# Antibody substitutions against a ParE-like toxin

An aspartate in a loop, ringed by antibody residues, is the most distinctive feature of this site on a ParE-like toxin domain from Bacillales. All structures and binding effects here come from computation, not experiment.

Target: MDLTFSLTKKMEKLIKKLEKRQRKLVDEYENKKEIILKNPGIGKTLKGDLSEYRVYDWTIQGTGIRLAYVYYMEDNHIVFVYFGTRENFYQELGRYVN

Starting antibody Fv: VH: QVQLVQSGAEVKKPGASVKVSCKASGYSFTDYIISWVRQAPGQGLEWMGVIWLDDITDYAQKLQGRVTMTTDTSTSTAYMELRSLRSDDTAVYYCARQAAFYLYVWGQGTTVTVSS VL: DIQMTQSPSSLSASVGDRVTITCRASEDVGILLSWYQQKPGKAPKLLIYAARRLFTGVPSRFSGSGSGTDFTLTISSLQPEDFATYYCQQYDYPGTFGQGTKLEIK

The two are predicted to dock like this:
Amino acid sequence: MDLTFSLTKKMEKLIKKLEKRQRKLVDEYENKKEIILKNPGIGKTLKGDLSEYRVYDWTIQGTGIRLAYVYYMEDNHIVFVYFGTRENFYQELGRYVN
Amino acid sequence: QVQLVQSGAEVKKPGASVKVSCKASGYSFTDYIISWVRQAPGQGLEWMGVIWLDDITDYAQKLQGRVTMTTDTSTSTAYMELRSLRSDDTAVYYCARQAAFYLYVWGQGTTVTVSS
Amino acid sequence: DIQMTQSPSSLSASVGDRVTITCRASEDVGILLSWYQQKPGKAPKLLIYAARRLFTGVPSRFSGSGSGTDFTLTISSLQPEDFATYYCQQYDYPGTFGQGTKLEIK
């Protein structure tokens, strides 16, 4: 089954907002998205009720960045939900999945 | 085995507040997502809001300013408080444990009746 | 908010019938749609999530399909315990429910 992906509406809005003023961050996201699409299991799972979320971490100039997604293996489909700094990550993730 | 047990039925007058409790059993409460959903008599389900990881909340726009959702991790209990009650707040109130994009464990419901 | 419209509002069917219920979103919600069953006086129960994924313990006669704006719940051979009200819910932007479809015995 071919791998497919989608973004939540809030993630789409986040990307559009960043494209205007922070293109380098969008380029970083696009690069890491490609890595995840080639290896969907690469992100670490979260705990408890968050266990369907996977996160992939990297650093930009000393700042930690985290990309959150859900991988539905039987459908071979990924939903990208948020990315941002690791500071306040869970607070922001909650806003972007609700 | 995960269960959510809610507090008992409430009868309130317009203008009052109600606080419904939702106690989790059979698991740790440290990494939870609890949504609240209500259902007026003879009506469908209406999402009210969600509490995520100890006071991170998102509320339905029509309820902004009237609703507060909280947790007490020491008792594994979530709370929903609805203020300035009106007769159209009469409903069964459910708590539900949320995974990423669905509600997989539901409480038994709490009937709140608001009558003048 | 994203509006979810279910069709039909109610229907009557006999045991053994194939039943379909549809749900239409006012905006594209991808696959972020779930289906619930509710019997009178009871809390809802999850049937389907991510449009077509069967929740653990749900009988295989239930199936879901669709993406984007149009979704279908199918019961392939109706059983006596399936007479209930069915709700869809989207979760891409504040989780909103359809108005429900009541399935009654003919």

Numbering runs sequentially along each chain. Antibody residues are marked VH or VL, and unmarked residues belong to the target. Each mutant is built on the reference, the best design so far, and compared with it.

## VH Arg97→Met

VH Arg97, in CDR-H3, forms a salt bridge with Asp49. How would you describe the impact of methionine on binding?

Strongly negative, most likely. No reliable pose emerges, perhaps because Asp49 loses its only positively charged partner.

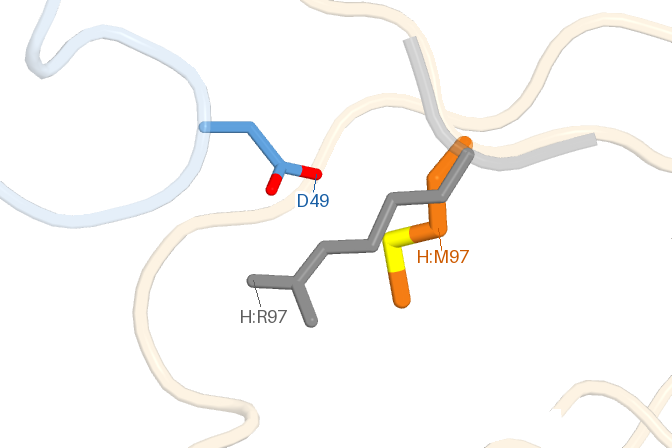
VH Arg97→Met beside Asp49, with the old side chain gray, the new one orange and the target blue. In every panel, a dashed line is a polar contact in that particular model; the text follows the consensus of the predictions, so the two can differ.

## VH Ile33→Pro

In CDR-H1, VH Ile33 rests against Asp49 and Leu50, and its backbone hydrogen-bonds to Asp49. Does proline compromise binding?

Yes, severely, in the prediction, and the complex cannot be modelled with confidence. Proline has no backbone NH, so it probably forfeits that bond.

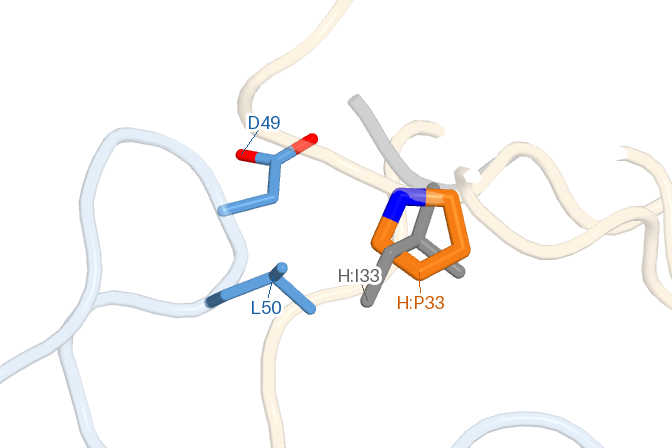
VH Ile33→Pro, laid onto the earlier design's pose, beside Asp49 and Leu50.

## VH Trp52→Phe

VH Trp52, in CDR-H2, lies against Leu50, Leu93, Gly94 and Val97. Could you say whether phenylalanine is a favourable change?

Yes, it is predicted to be, and the mutant becomes the reference. The new ring keeps only Gly94, while at Asn98, VH Trp47 gains contact and VH Gln98 loses a hydrogen bond. These shifts do not clearly explain the gain.

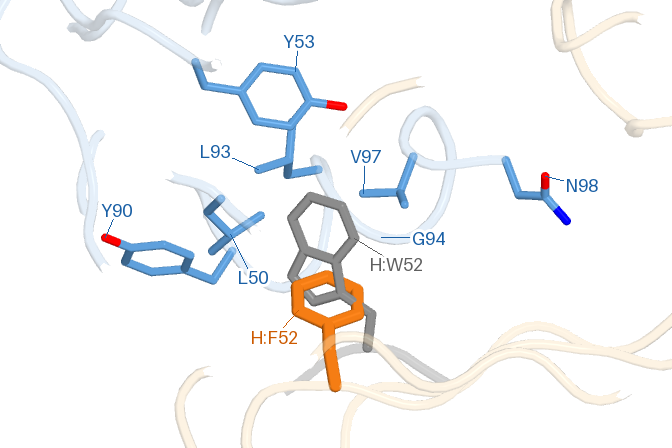
VH Trp52→Phe with Leu50, Leu93, Gly94 and Val97.

## VH Tyr32→His

VH Tyr32, in CDR-H1, only grazes Asp49. What does histidine do to binding?

It helps, most likely, and is carried forward. Histidine also just brushes Asp49, so the effect may be indirect. Among other gains and losses, VH Phe52 reaches Leu93 and VH Gln98 recovers its bond to Asn98.

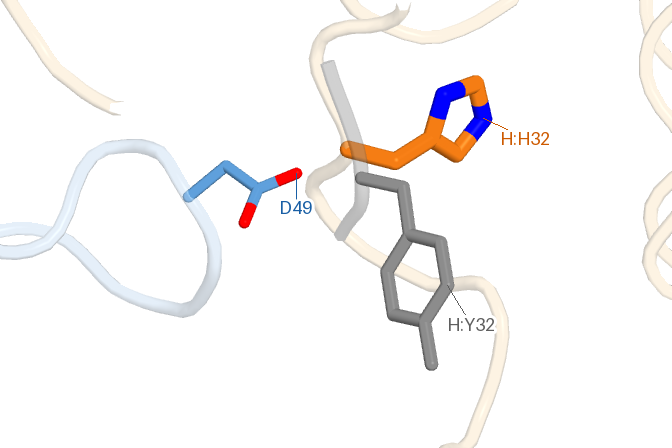
VH Tyr32→His beside Asp49.

## VL Tyr91→Phe

VL Tyr91, in CDR-L3, has no consistent contact with the target. Does removing its hydroxyl compromise binding?

No, predicted binding improves, and the substitution is kept. Phenylalanine also stays clear of the target, so contacts offer no explanation.

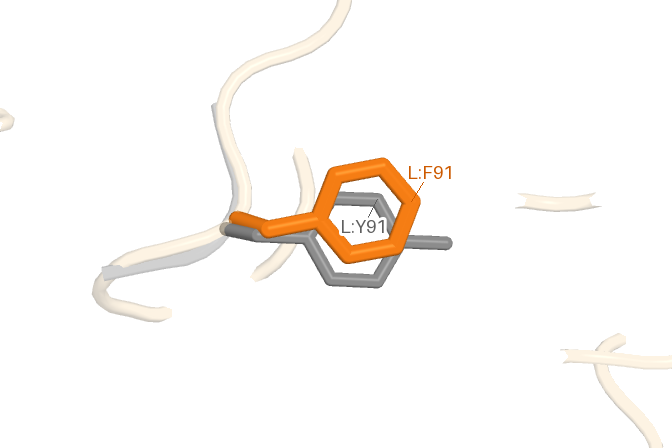
VL Tyr91→Phe, with no target residue close enough to draw.

## VL Asp92→Ser

VL Asp92, in CDR-L3, touches Lys9 and hydrogen-bonds to its backbone. Is serine a favourable change?

No, it is computed to be unfavourable and is dropped. Serine still bonds to the Lys9 backbone, but VL Asp28 loses its hydrogen bond to Lys9. That loss, and the missing negative charge near a lysine, may outweigh small gains elsewhere.

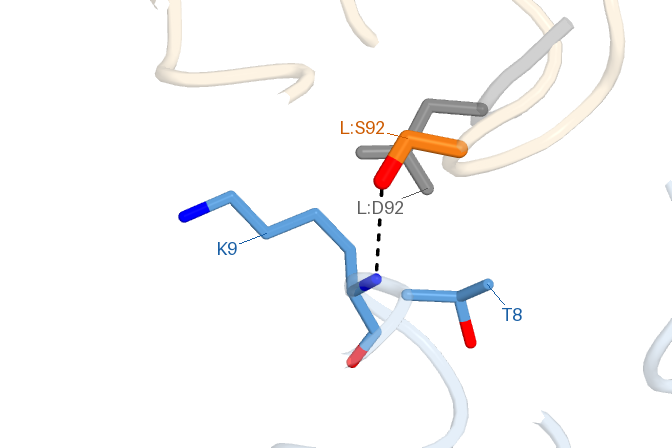
VL Asp92→Ser beside Thr8 and Lys9.

## VL Asp92→His

How does binding fare when histidine replaces the same aspartate against Lys9?

Much worse, most likely, so the reference stands. Histidine touches Thr8 and Lys9, but the hydrogen bonds from both VL position 92 and VL Asp28 to Lys9 disappear. Packing alone seems a poor replacement.

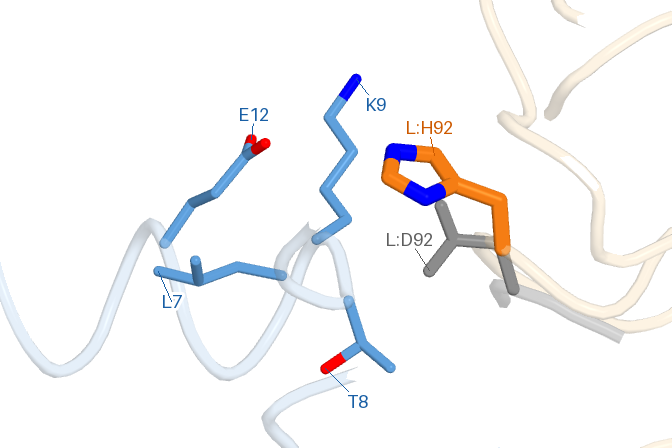
VL Asp92→His with Thr8, Lys9 and Glu12.

## VL Leu32→Tyr

VL Leu32, in CDR-L1, sits against Val79 on a target strand. Does tyrosine compromise binding?

Yes, the predicted loss is large, and the mutant is discarded. No dependable pose is found. A long, rigid ring may not fit where leucine meets the strand.

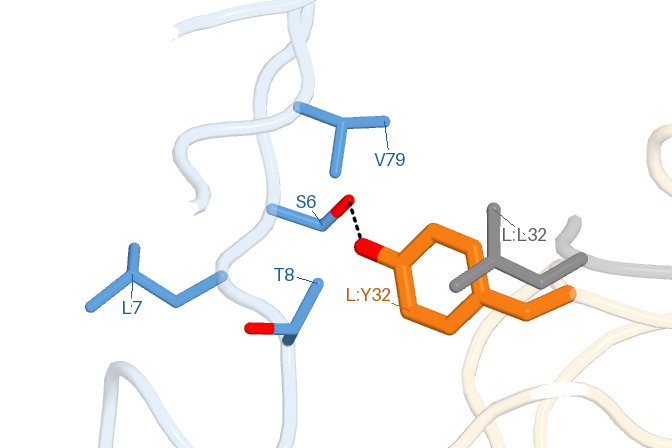
VL Leu32→Tyr with Ser6, Leu7, Thr8 and Val79.

## VL Gly30→Ser + VL Pro94→Gly

VL Gly30, in CDR-L1, makes no lasting target contact, and VL Pro94, in CDR-L3, scarcely reaches Asn98. Is this pair favourable?

Yes, according to the prediction, and both are kept. VL Ser30 hydrogen-bonds to Ser6, and the backbone of VL Gly94 bonds to Asn98. A new hydroxyl and a more flexible backbone with a free NH could each help, but their shares are unknown.

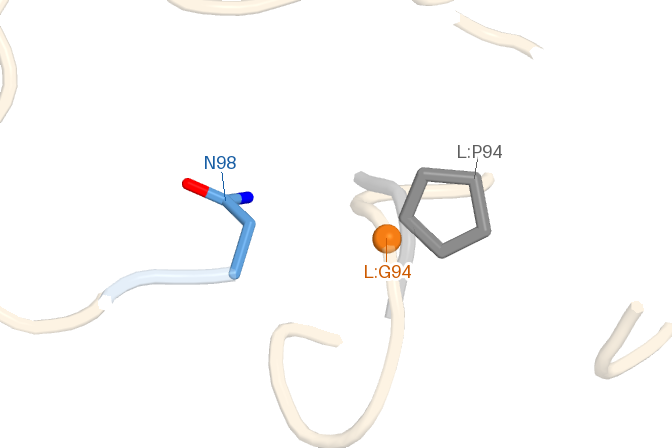
VL Pro94→Gly beside Asn98.

## VH Asp58→Asn + VH Ala99→Lys + VL Asp92→Tyr

VH Asp58, in CDR-H2, forms a salt bridge with Lys10. VH Ala99, in CDR-H3, skims Asp49 and Glu52. VL Asp92 now has both a hydrogen bond and a salt bridge to Lys9. What is the combined impact?

Positive, most likely, and all three enter the reference. VH Asn58 hydrogen-bonds to the backbone of Gly94 and Val97. VH Lys99 lies against Asp49 and bonds to Ser51 and the Gly48 backbone. VL Tyr92 covers Thr8, Lys9 and Glu12, bonding to Glu12 and the Lys9 backbone. VL Glu27 takes over the Lys9 salt bridge.

The added bonds plausibly outweigh those lost, including VL Asp28 to Lys9 and VH Ala100 to Glu52, but no single substitution can be credited.

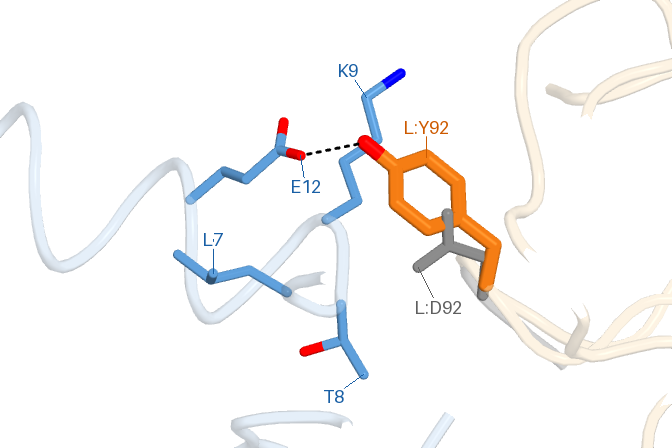
VL Asp92→Tyr with Thr8, Lys9 and Glu12.

## VL Tyr93→Asp

VL Tyr93, in CDR-L3, leans on Lys9 and Lys10. Does aspartate compromise binding?

No, it roughly matches the reference in the prediction, and tyrosine stays. Aspartate forms a salt bridge with Lys9 but loses Lys10, apparently an even trade.

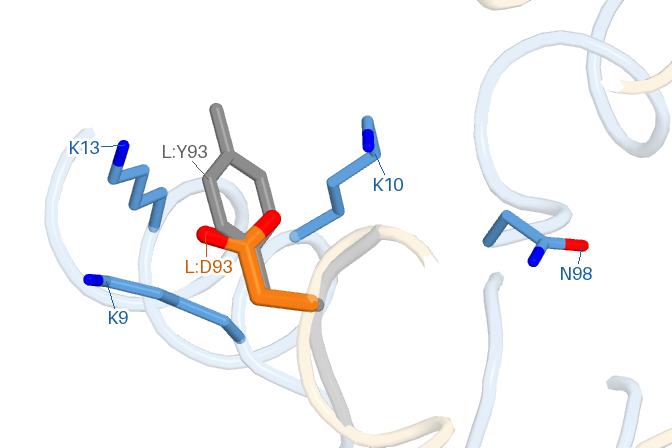
VL Tyr93→Asp with Lys9 and Lys10.

## VH Ile33→Val

VH Ile33 still touches Leu50 and Asp49, with its backbone bonded to the latter. Is valine favourable?

It is predicted to be neutral and is not adopted. Valine keeps both interactions with Asp49 but falls short of Leu50, a contact that seems dispensable.

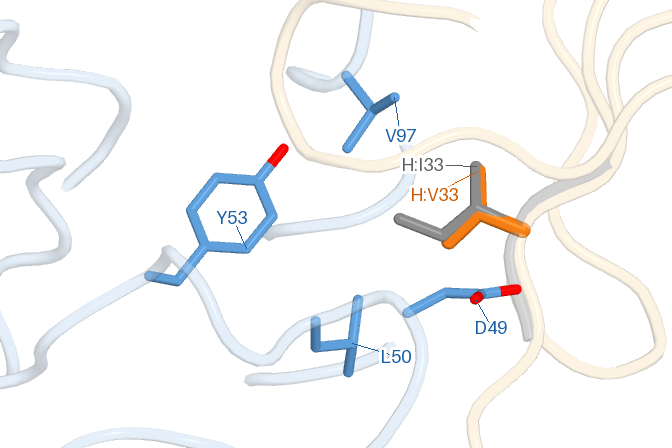
VH Ile33→Val with Asp49 and Leu50.

## VH Ile33→Thr

What is the impact of polar threonine in place of this isoleucine against Asp49 and Leu50?

Negligible, most likely, so isoleucine remains. Only the backbone bond to Asp49 survives. Together with valine and proline, this suggests that the backbone matters more here than side-chain packing.

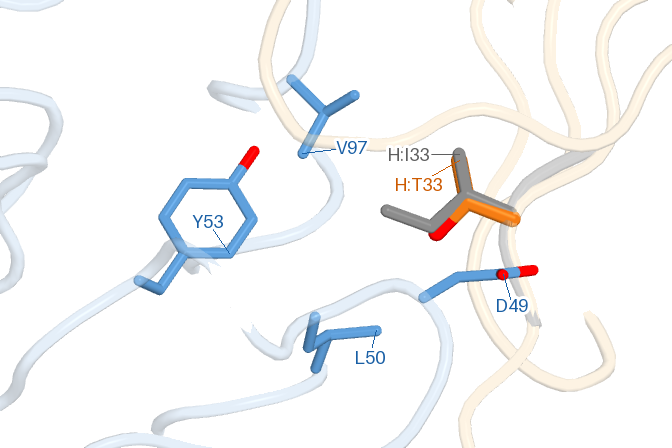
VH Ile33→Thr with Asp49 and Leu50.

## VH Arg97→Tyr

VH Arg97 retains its salt bridge with Asp49. Does tyrosine compromise binding?

No, computed binding is about level, and arginine stays. Tyrosine hardly meets Asp49, but VH Lys99 now forms the salt bridge. The methionine mutant lacked this lysine, which may explain the contrast, although the replacements also differ.

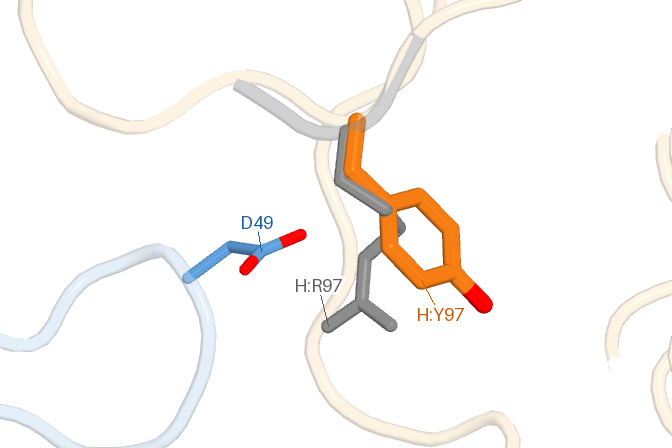
VH Arg97→Tyr beside Asp49.

## VH Asp31→Val

VH Asp31, in CDR-H1, touches Lys47 and shares a backbone hydrogen bond with Asp49. Is valine a favourable change?

It is expected neither to help nor to harm, and is set aside. Valine keeps both interactions and adds Gly48 and Leu50. Again, the backbone bond may count for more than the packing.

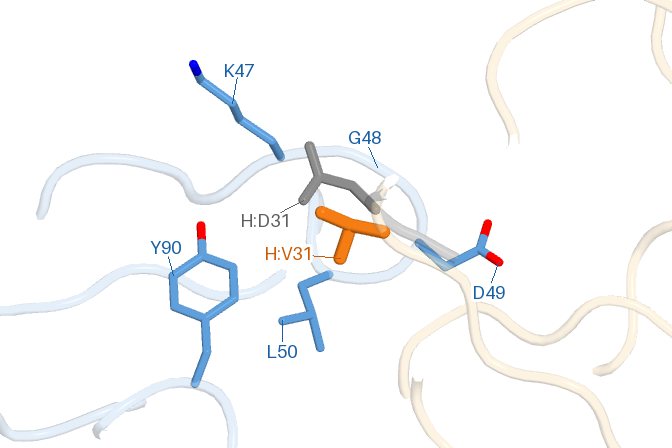
VH Asp31→Val with Lys47, Gly48, Asp49 and Leu50.

## VH Phe52→Leu

By now VH Phe52 contacts Leu50, Leu93, Gly94 and Val97. How would you describe the impact of leucine?

Negligible, most likely, and phenylalanine stays. Leucine touches just Gly94 and Val97. Since both residues fare better than tryptophan did or match one that does, this nonpolar patch may prefer moderate bulk without needing a ring.

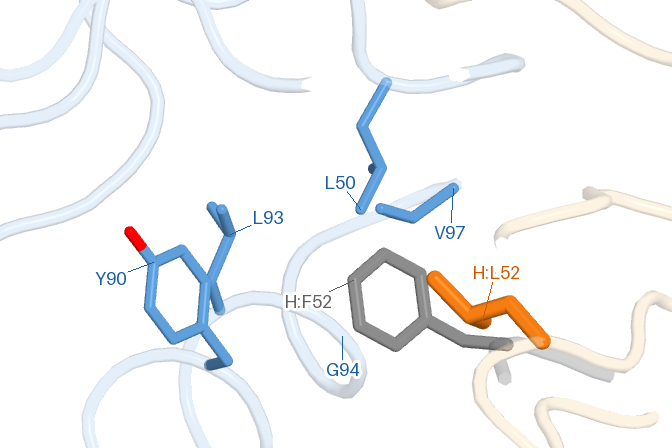
VH Phe52→Leu with Leu50, Leu93, Gly94 and Val97.

## VL Tyr92→Asp

VL Tyr92 spans Thr8, Lys9 and Glu12, hydrogen-bonding to the last two. Does restoring aspartate compromise binding?

No, the prediction is about equal, and tyrosine remains. Aspartate forms a salt bridge and a hydrogen bond with Lys9, and VL Asp28 regains its bond, while VL Glu27 loses its salt bridge. The triple mutant's gain therefore probably owes more to its two VH substitutions, which remain untested separately.

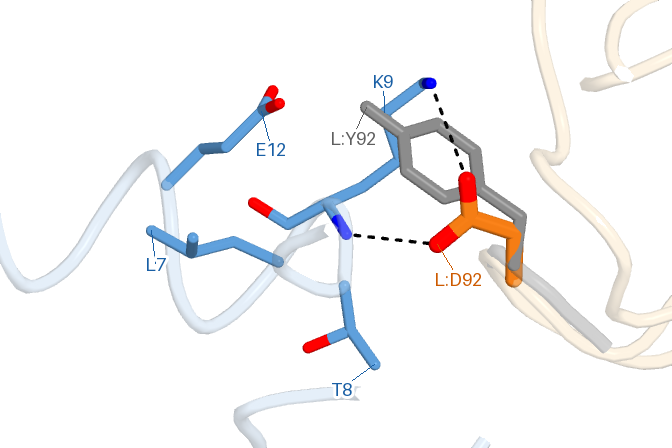
VL Tyr92→Asp with Thr8, Lys9 and Glu12.

## What this target wants from a binder

The best design carries VH Tyr32→His + Trp52→Phe + Asp58→Asn + Ala99→Lys and VL Gly30→Ser + Tyr91→Phe + Asp92→Tyr + Pro94→Gly. Its interface is modelled confidently, and its predicted binding is far better than at the start.

Its sequences: VH: QVQLVQSGAEVKKPGASVKVSCKASGYSFTDHIISWVRQAPGQGLEWMGVIFLDDITNYAQKLQGRVTMTTDTSTSTAYMELRSLRSDDTAVYYCARQKAFYLYVWGQGTTVTVSS VL: DIQMTQSPSSLSASVGDRVTITCRASEDVSILLSWYQQKPGKAPKLLIYAARRLFTGVPSRFSGSGSGTDFTLTISSLQPEDFATYYCQQFYYGGTFGQGTKLEIK

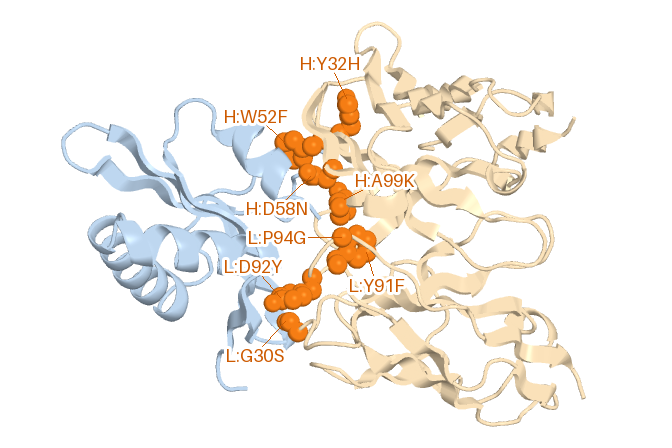
The final complex, with the target pale blue, the binder pale orange and side chains that differ from the start as orange spheres.

Around Asp49, the predictions favor a positive side chain at VH 97 or 99 and backbone hydrogen bonds from VH 31 and 33, where side chains can vary. Near Gly94 and Val97, they favor phenylalanine or leucine at VH 52. Asparagine at VH 58, serine at VL 30 and glycine at VL 94 supply hydrogen bonds, though each is supported only in combination.

Beside Lys9, the predictions favor aspartate or tyrosine at VL 92. The strand surface of Val70, Tyr72 and Val79 is covered by nonpolar VH Phe101, VL Ile31 and VL Leu32, of which only the last is tested. VH His32 and VL Phe91 are favored for reasons that remain unclear.

The changes to avoid, by these predictions, are proline at VH 33, tyrosine at VL 32, serine or histidine at VL 92, and leaving Asp49 without a positive partner.